Q: The target is phage protein Gp19/Gp15/Gp42 from Nocardia.

Target sequence: MAFATVDELEAGWRPLSQAEKDRATVLLDDAAWWLKVWFKEFGDLEALAAADEELAKGLQILSRNMVRRSMTTPVDGAGQVQQSLGPMTSTIAFRNPDGNLFVYEAERDAILTLLGVNTSGAVSMTGPGL

Starting minibinder: SMLERFLMVLRRIIEKVREMIKEAGSPEGREKLRAVKELIRALIDWIKRKLARIEREKGDNLSDEERRLIREIRRLIRELERLLAQ

Co-folded model of the target and the binder:
Amino acid sequence: MAFATVDELEAGWRPLSQAEKDRATVLLDDAAWWLKVWFKEFGDLEALAAADEELAKGLQILSRNMVRRSMTTPVDGAGQVQQSLGPMTSTIAFRNPDGNLFVYEAERDAILTLLGVNTSGAVSMTGPGL
Amino acid sequence: SMLERFLMVLRRIIEKVREMIKEAGSPEGREKLRAVKELIRALIDWIKRKLARIEREKGDNLSDEERRLIREIRRLIRELERLLAQ
Repeated sequence: MAFATVDELEAGWRPLSQAEKDRATVLLDDAAWWLKVWFKEFGDLEALAAADEELAKGLQILSRNMVRRSMTTPVDGAGQVQQSLGPMTSTIAFRNPDGNLFVYEAERDAILTLLGVNTSGAVSMTGPGL
Repeated sequence: SMLERFLMVLRRIIEKVREMIKEAGSPEGREKLRAVKELIRALIDWIKRKLARIEREKGDNLSDEERRLIREIRRLIRELERLLAQ
């Protein structure tokens, strides 16, 4: 299950064509799958979000960011000129193997905070008492 | 403690946002800053609600150290809100 809907993506961005909505549906599903993988050590992210509306809101926003970036950034071309974007200090915390879905460190830190974990590098040290 | 974790996270996020603002002279930097603002604002609202709950539940039972930490967290929230308003 995706953490955000196509309607939510549109509302936060711009109207989408039907072709764009179809593509966004796939990308939102992919984003949810990768988020569940990346945050797996904290438990079942889908279940955690179902029990915590503030976490669910954070994951909704993050999913929308990931998909919007994928749909507006020419990843293939941008990958070859990534270093020409300057010293953009938004270091990538996670990236999928295809490279089209990623999360900035600031975004990861926000989600970790909503999960109740210490962001100072002790992510695996957080107890299950979320 | 939870209050100390909020301080650490807010300081880190403030540093990252300041760096992103320095880089926002380019269209790419402005877009990256815009992309994270909504999530950071949601986090700020969440922290505010947690603080309000702590103050409501403990009331006069808050220690002097807890009161000091809450004041500092609120100061950092105001600074972060100022940065995001740019």

All structures and changes in binding here are predicted, not measured.

The first round replaces binder K with R at position 32 and L with K at position 43. True or false: binding changes very little.

A: True, as predicted, so the starting design remains the baseline. On binder helix 2, R32 keeps target Y104 but trades M88 for a hydrogen bond to T91. K43 leaves target A110 and T113 for a salt bridge with E54. The binder shifts, its E31 pairing with target R68 and R69 while its R12 loses target D109. Gains and losses may cancel.

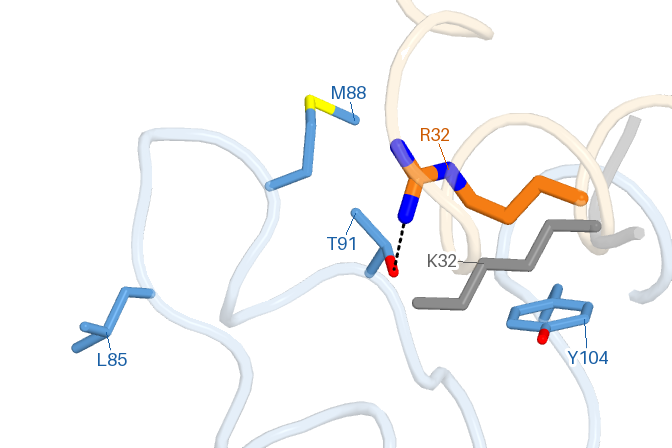
K to R at position 32 near target M88, T91 and Y104, with the old side chain gray, the new one orange and target residues blue. These views use one predicted model apiece and draw its polar contacts as dashes; a bond that most other predictions lack is treated as absent in the text.

Q: Claim: A to D at position 35 makes a better binder. Agree or disagree?

A: Agree; predicted binding is far better, and this becomes the baseline. This helix 2 position keeps its backbone hydrogen bond to target N65 and adds salt bridges to target R68 and R69. A carboxylate probably suits those positive neighbors, which alanine cannot pair with.

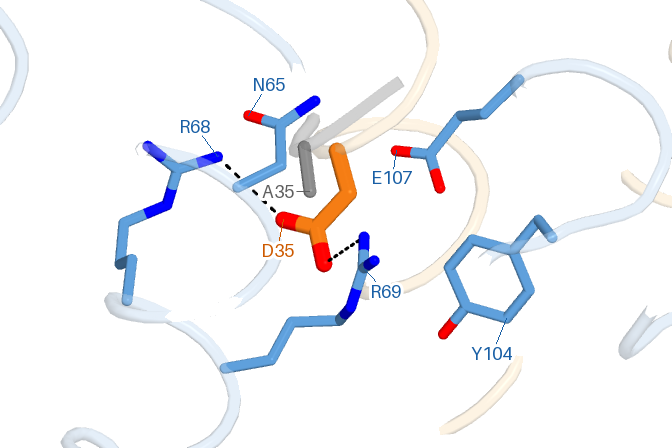
A to D at position 35, with target N65, R68 and R69.

Q: Suppose we introduce E to Y at position 31 and L to F at position 43. What happens to binding?

A: Little change is expected, and the baseline stands. Binder E31 has no lasting contact, and tyrosine only grazes target R69 and T72. F43 rests on target A110 and T113 as leucine does, but loses L114. Neither ring appears to add useful packing.

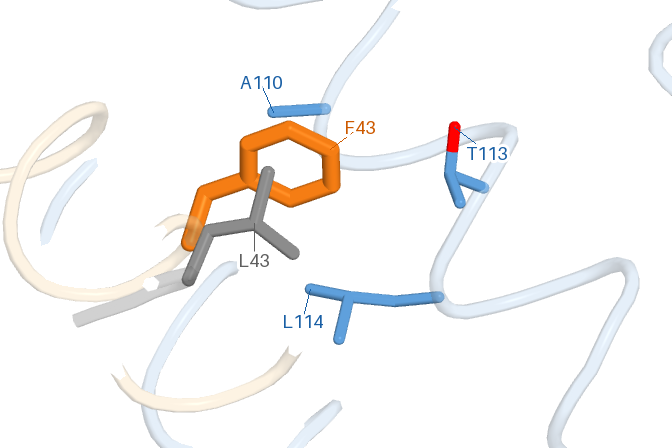
L to F at position 43, with target A110, T113 and L114.

Q: Classify binding after R to D at position 12 and V to L at position 36: increased, decreased or unchanged?

A: Decreased in the prediction, so both are dropped. On helix 1, binder R12 lies against target D109, where aspartate brings like charges together. Binder L36 keeps target E107 but exchanges Y104 for A106. Repulsion is a plausible cause, though this round cannot separate the replacements.

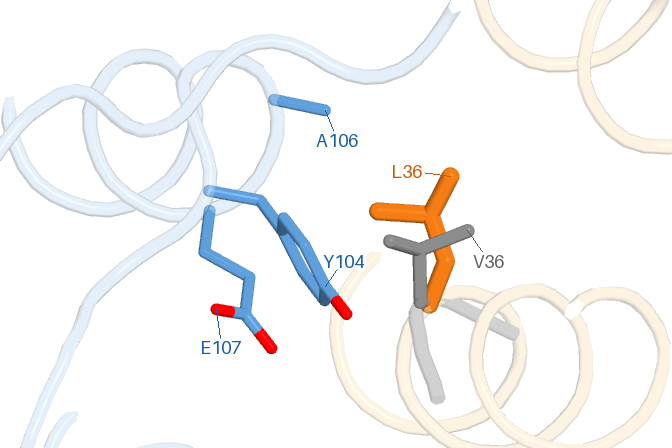
V to L at position 36, with target Y104, A106 and E107.

Q: True or false: L to H at position 39 changes binding very little.

A: False; predicted binding deteriorates sharply, and leucine stays. From helix 2, L39 nestles among target G58, I61, E107 and A110. The histidine variant cannot be placed reliably, so its contacts are unknown. A polar ring may fit this largely nonpolar spot poorly.

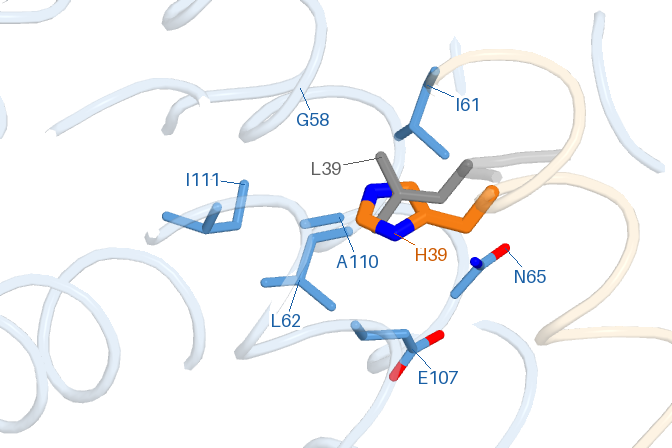
L to H at position 39, with target G58, I61, E107 and A110.

Q: Claim: I to A at position 13 with E to D at position 23 beats the baseline. Agree?

A: Disagree; it is predicted to bind worse and is set aside. Both helix 1 side chains shorten, so position 13 loses its packing against target D109 and position 23 its faint contact with target T91. Lost reach at either could be responsible.

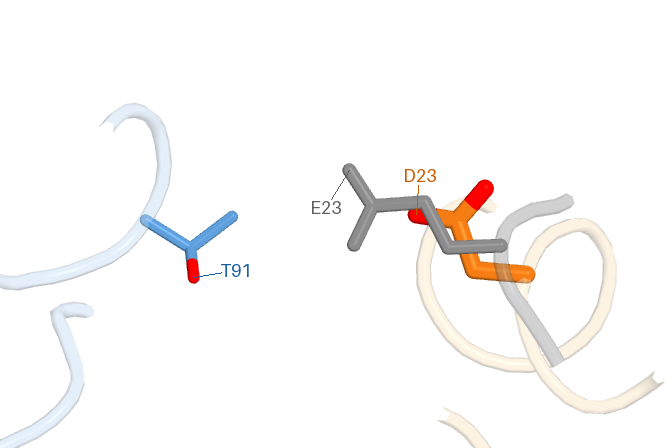
E to D at position 23, with target T91.

Q: Suppose the next round brings M to N at position 8 and K to A at position 32. What follows?

A: Modelled binding improves greatly, and both join the baseline. Binder N8 meets target S120, whereas methionine has no stable partner. A32 gives up the hydrogen bond to target T91 and sits against M88 and Y104, while binder M20 also reaches target M88. Removing the long lysine may let nonpolar surfaces meet, but neither replacement can take the credit alone.

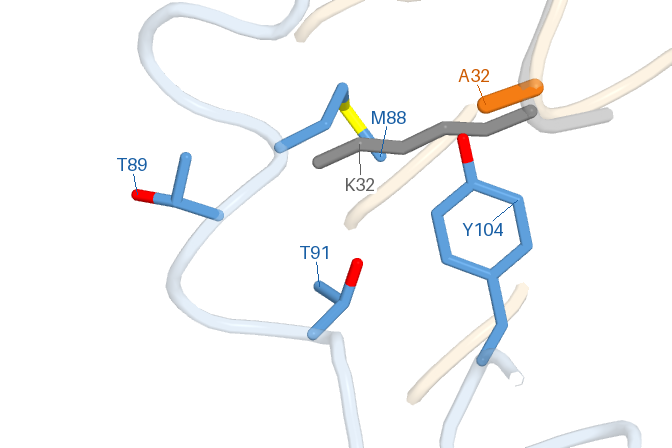
K to A at position 32, with target M88, T91 and Y104.

Q: Is binding increased, decreased or unchanged by E to R at position 4?

A: Unchanged, by prediction, so the baseline holds. Neither side chain at this helix 1 position engages the target, which may be why reversing the charge matters little. Binder W46 loses target T113 at no evident cost.

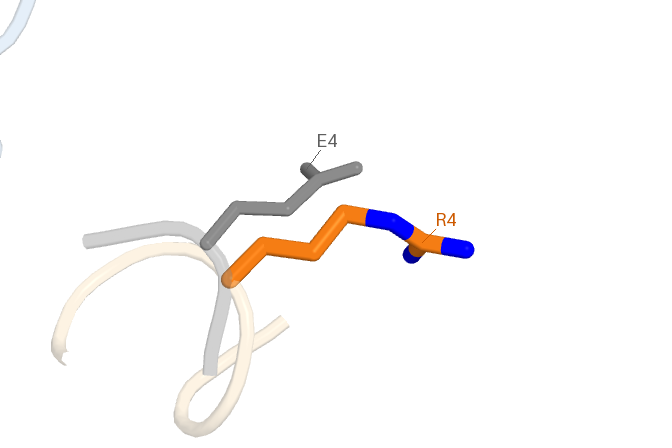
E to R at position 4, with no target residue near enough to draw.

Q: True or false: W to V at position 46 makes little difference.

A: True; computed binding is similar, and tryptophan is retained. On helix 2, valine still touches target E54 and L114, but lacks the hydrogen bond to E54 and the packing on T113. Those extras seem dispensable.

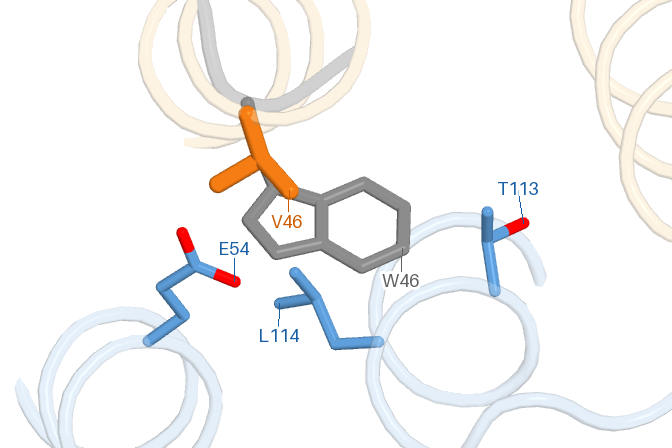
W to V at position 46, with target E54, T113 and L114.

Q: Claim: D to E at position 35 with L to K at position 39 binds better. Agree or disagree?

A: Disagree; it is predicted to bind far worse, and neither is kept. In the baseline, binder D35 pairs with target R68 and R69, and L39 packs beside target I61 and A110. The variant has no trustworthy arrangement to compare. Burying lysine's charge is a likely problem, though the longer acid may contribute.

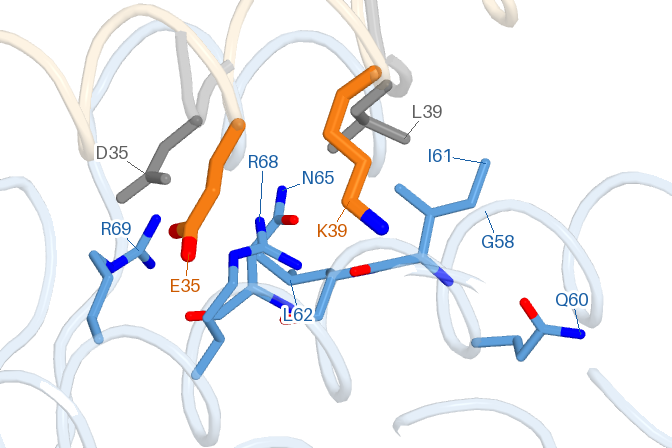
D to E at position 35 and L to K at position 39, laid onto the baseline's pose near target I61, N65, R68 and R69.

Q: What would K to S at position 16 do to binding?

A: It is predicted to improve, giving a new baseline. On helix 1, lysine forms a salt bridge with target E105, while serine merely brushes target A106. Binder V9 also loses target T113. These contacts do not explain the gain.

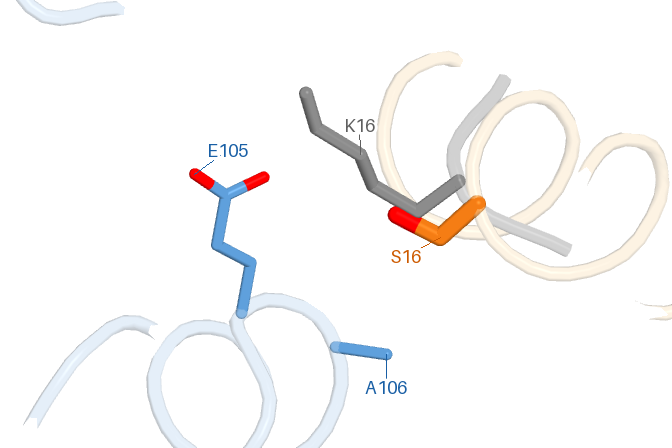
K to S at position 16, with target E105 and A106.

Q: Classify the effect of L to F at position 39: binding increased, decreased or unchanged?

A: Greatly decreased in the prediction, so leucine remains. Phenylalanine keeps leucine's partners and also reaches target L62 and I111. Touching more need not mean fitting better: the rigid ring may crowd a space that suits leucine, consistent with the histidine result.

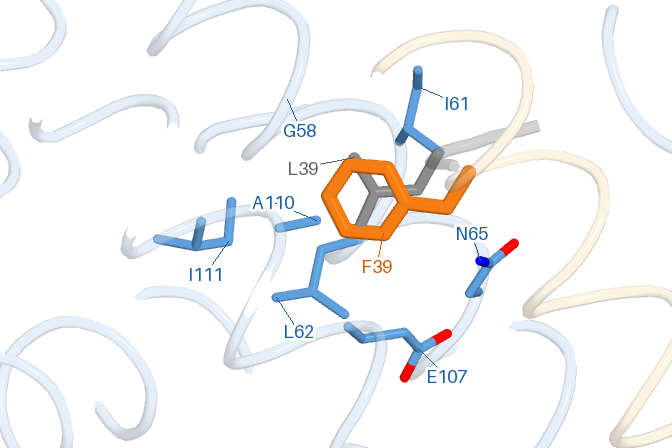
L to F at position 39, with target G58, I61, L62, A110 and I111.

Q: True or false: R to Y at position 12 leaves binding much the same.

A: False; modelled binding weakens, and arginine stays. Tyrosine lies against target T119 but forfeits the salt bridge to target D109. That pairing seems worth having, even with the target's positive R108 nearby.

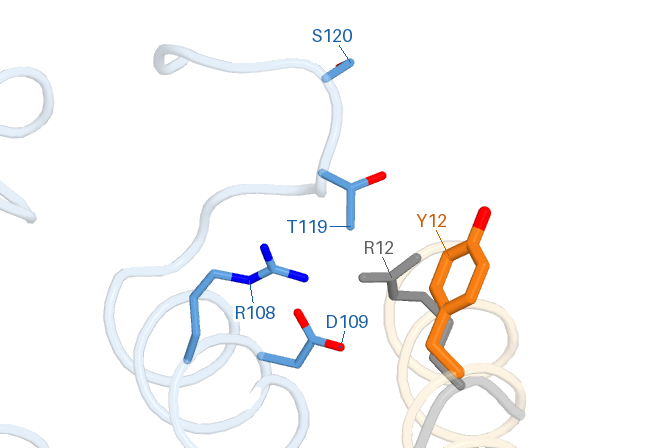
R to Y at position 12, with target R108, D109 and T119.

Q: Claim: A to D at position 32 improves on the baseline. Agree?

A: Disagree; predicted binding is about equal, so alanine stays. Binder D32 gains a salt bridge to target R68 and a hydrogen bond to Y104, but leaves M88. Meanwhile binder D35 loses target R69, so the added acid may simply redistribute interactions.

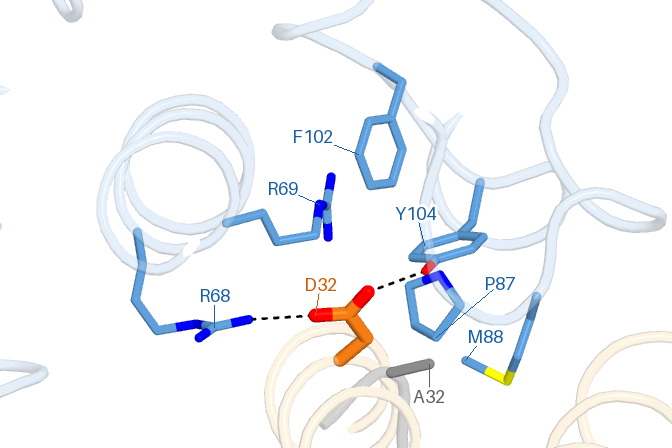
A to D at position 32, with target R68, R69, M88 and Y104.

Q: Suppose we make the replacement R to N at position 49. How does binding respond?

A: Hardly any change is predicted, and the baseline stands. This helix 2 position loses its salt bridge with target E54 and finds no substitute. The bridge may be worth little because water competes for both charges.

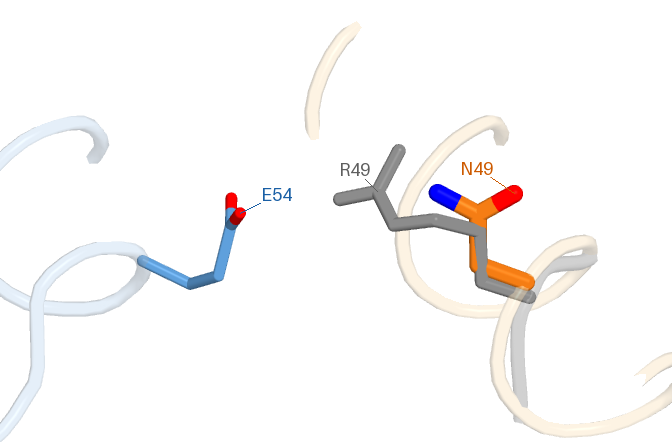
R to N at position 49, with target E54.

Q: With E to F at position 23, is binding increased, decreased or unchanged?

A: Essentially unchanged as computed, so glutamate is kept. Both side chains lie against P87 and M88 in a target loop, and the ring finds no new partner.

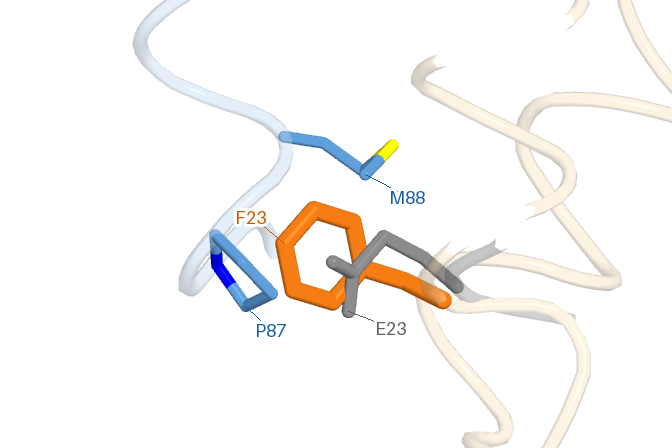
E to F at position 23, with target P87 and M88.

Q: True or false: V to G at position 9 with W to F at position 46 has little effect.

A: True in the prediction, and neither carries forward. Binder G9 loses valine's packing on target D109 and T119 and only skims T113. F46 keeps target E54 and L114 but not T113. New packing by binder R12, I13 and S16 along helix 1 may compensate.

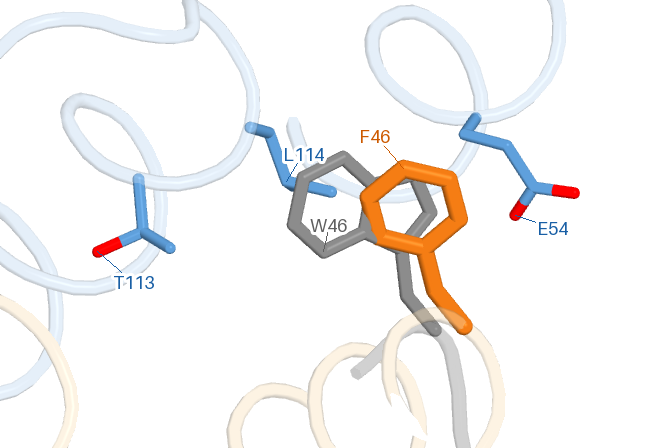
W to F at position 46, with target E54, T113 and L114.

Q: Claim: R to K at position 12 gives a better binder. Agree or disagree?

A: Disagree; expected binding is about the same, and arginine remains. Lysine preserves the salt bridge to target D109 and likewise sits near target R108. Alongside the aspartate and tyrosine results, this suggests that positive charge is what counts here.

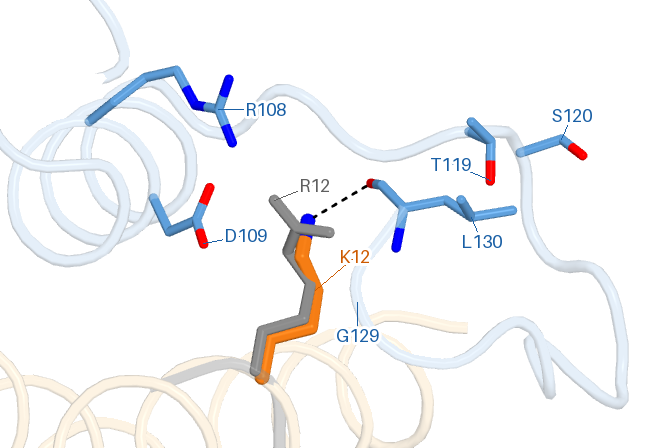
R to K at position 12, with target R108 and D109.

Q: Which design comes out best overall?

A: The one carrying M to N at position 8, K to S at position 16, K to A at position 32 and A to D at position 35. Its interface is confidently modelled, and it is predicted to bind far better than the start.

Final sequence: SMLERFLNVLRRIIESVREMIKEAGSPEGREALRDVKELIRALIDWIKRKLARIEREKGDNLSDEERRLIREIRRLIRELERLLAQ

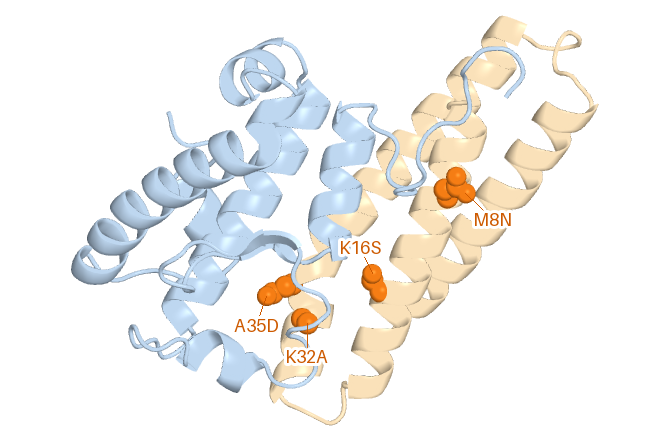
The final complex, with the target pale blue, the binder pale orange and the changed side chains as orange spheres.

Q: What does this target want from a binder?

A: The predictions favor a helix 2 anchored by aspartate at position 35, facing target R68 and R69, and leucine at position 39, fitted among target G58, I61, E107 and A110. On helix 1, they favor arginine or lysine at position 12, opposite target D109, and serine over lysine at position 16. Alanine at position 32, against target M88 and Y104, is favored jointly with asparagine at position 8, though aspartate serves about as well at 32.

Binder positions 4, 46 and 49 tolerate the replacements tried, as does 43 within paired changes. The predictions argue most strongly against histidine or phenylalanine at 39, and against lysine there combined with glutamate at 35. They also discourage removing the positive charge at 12 or shortening 13 and 23 together.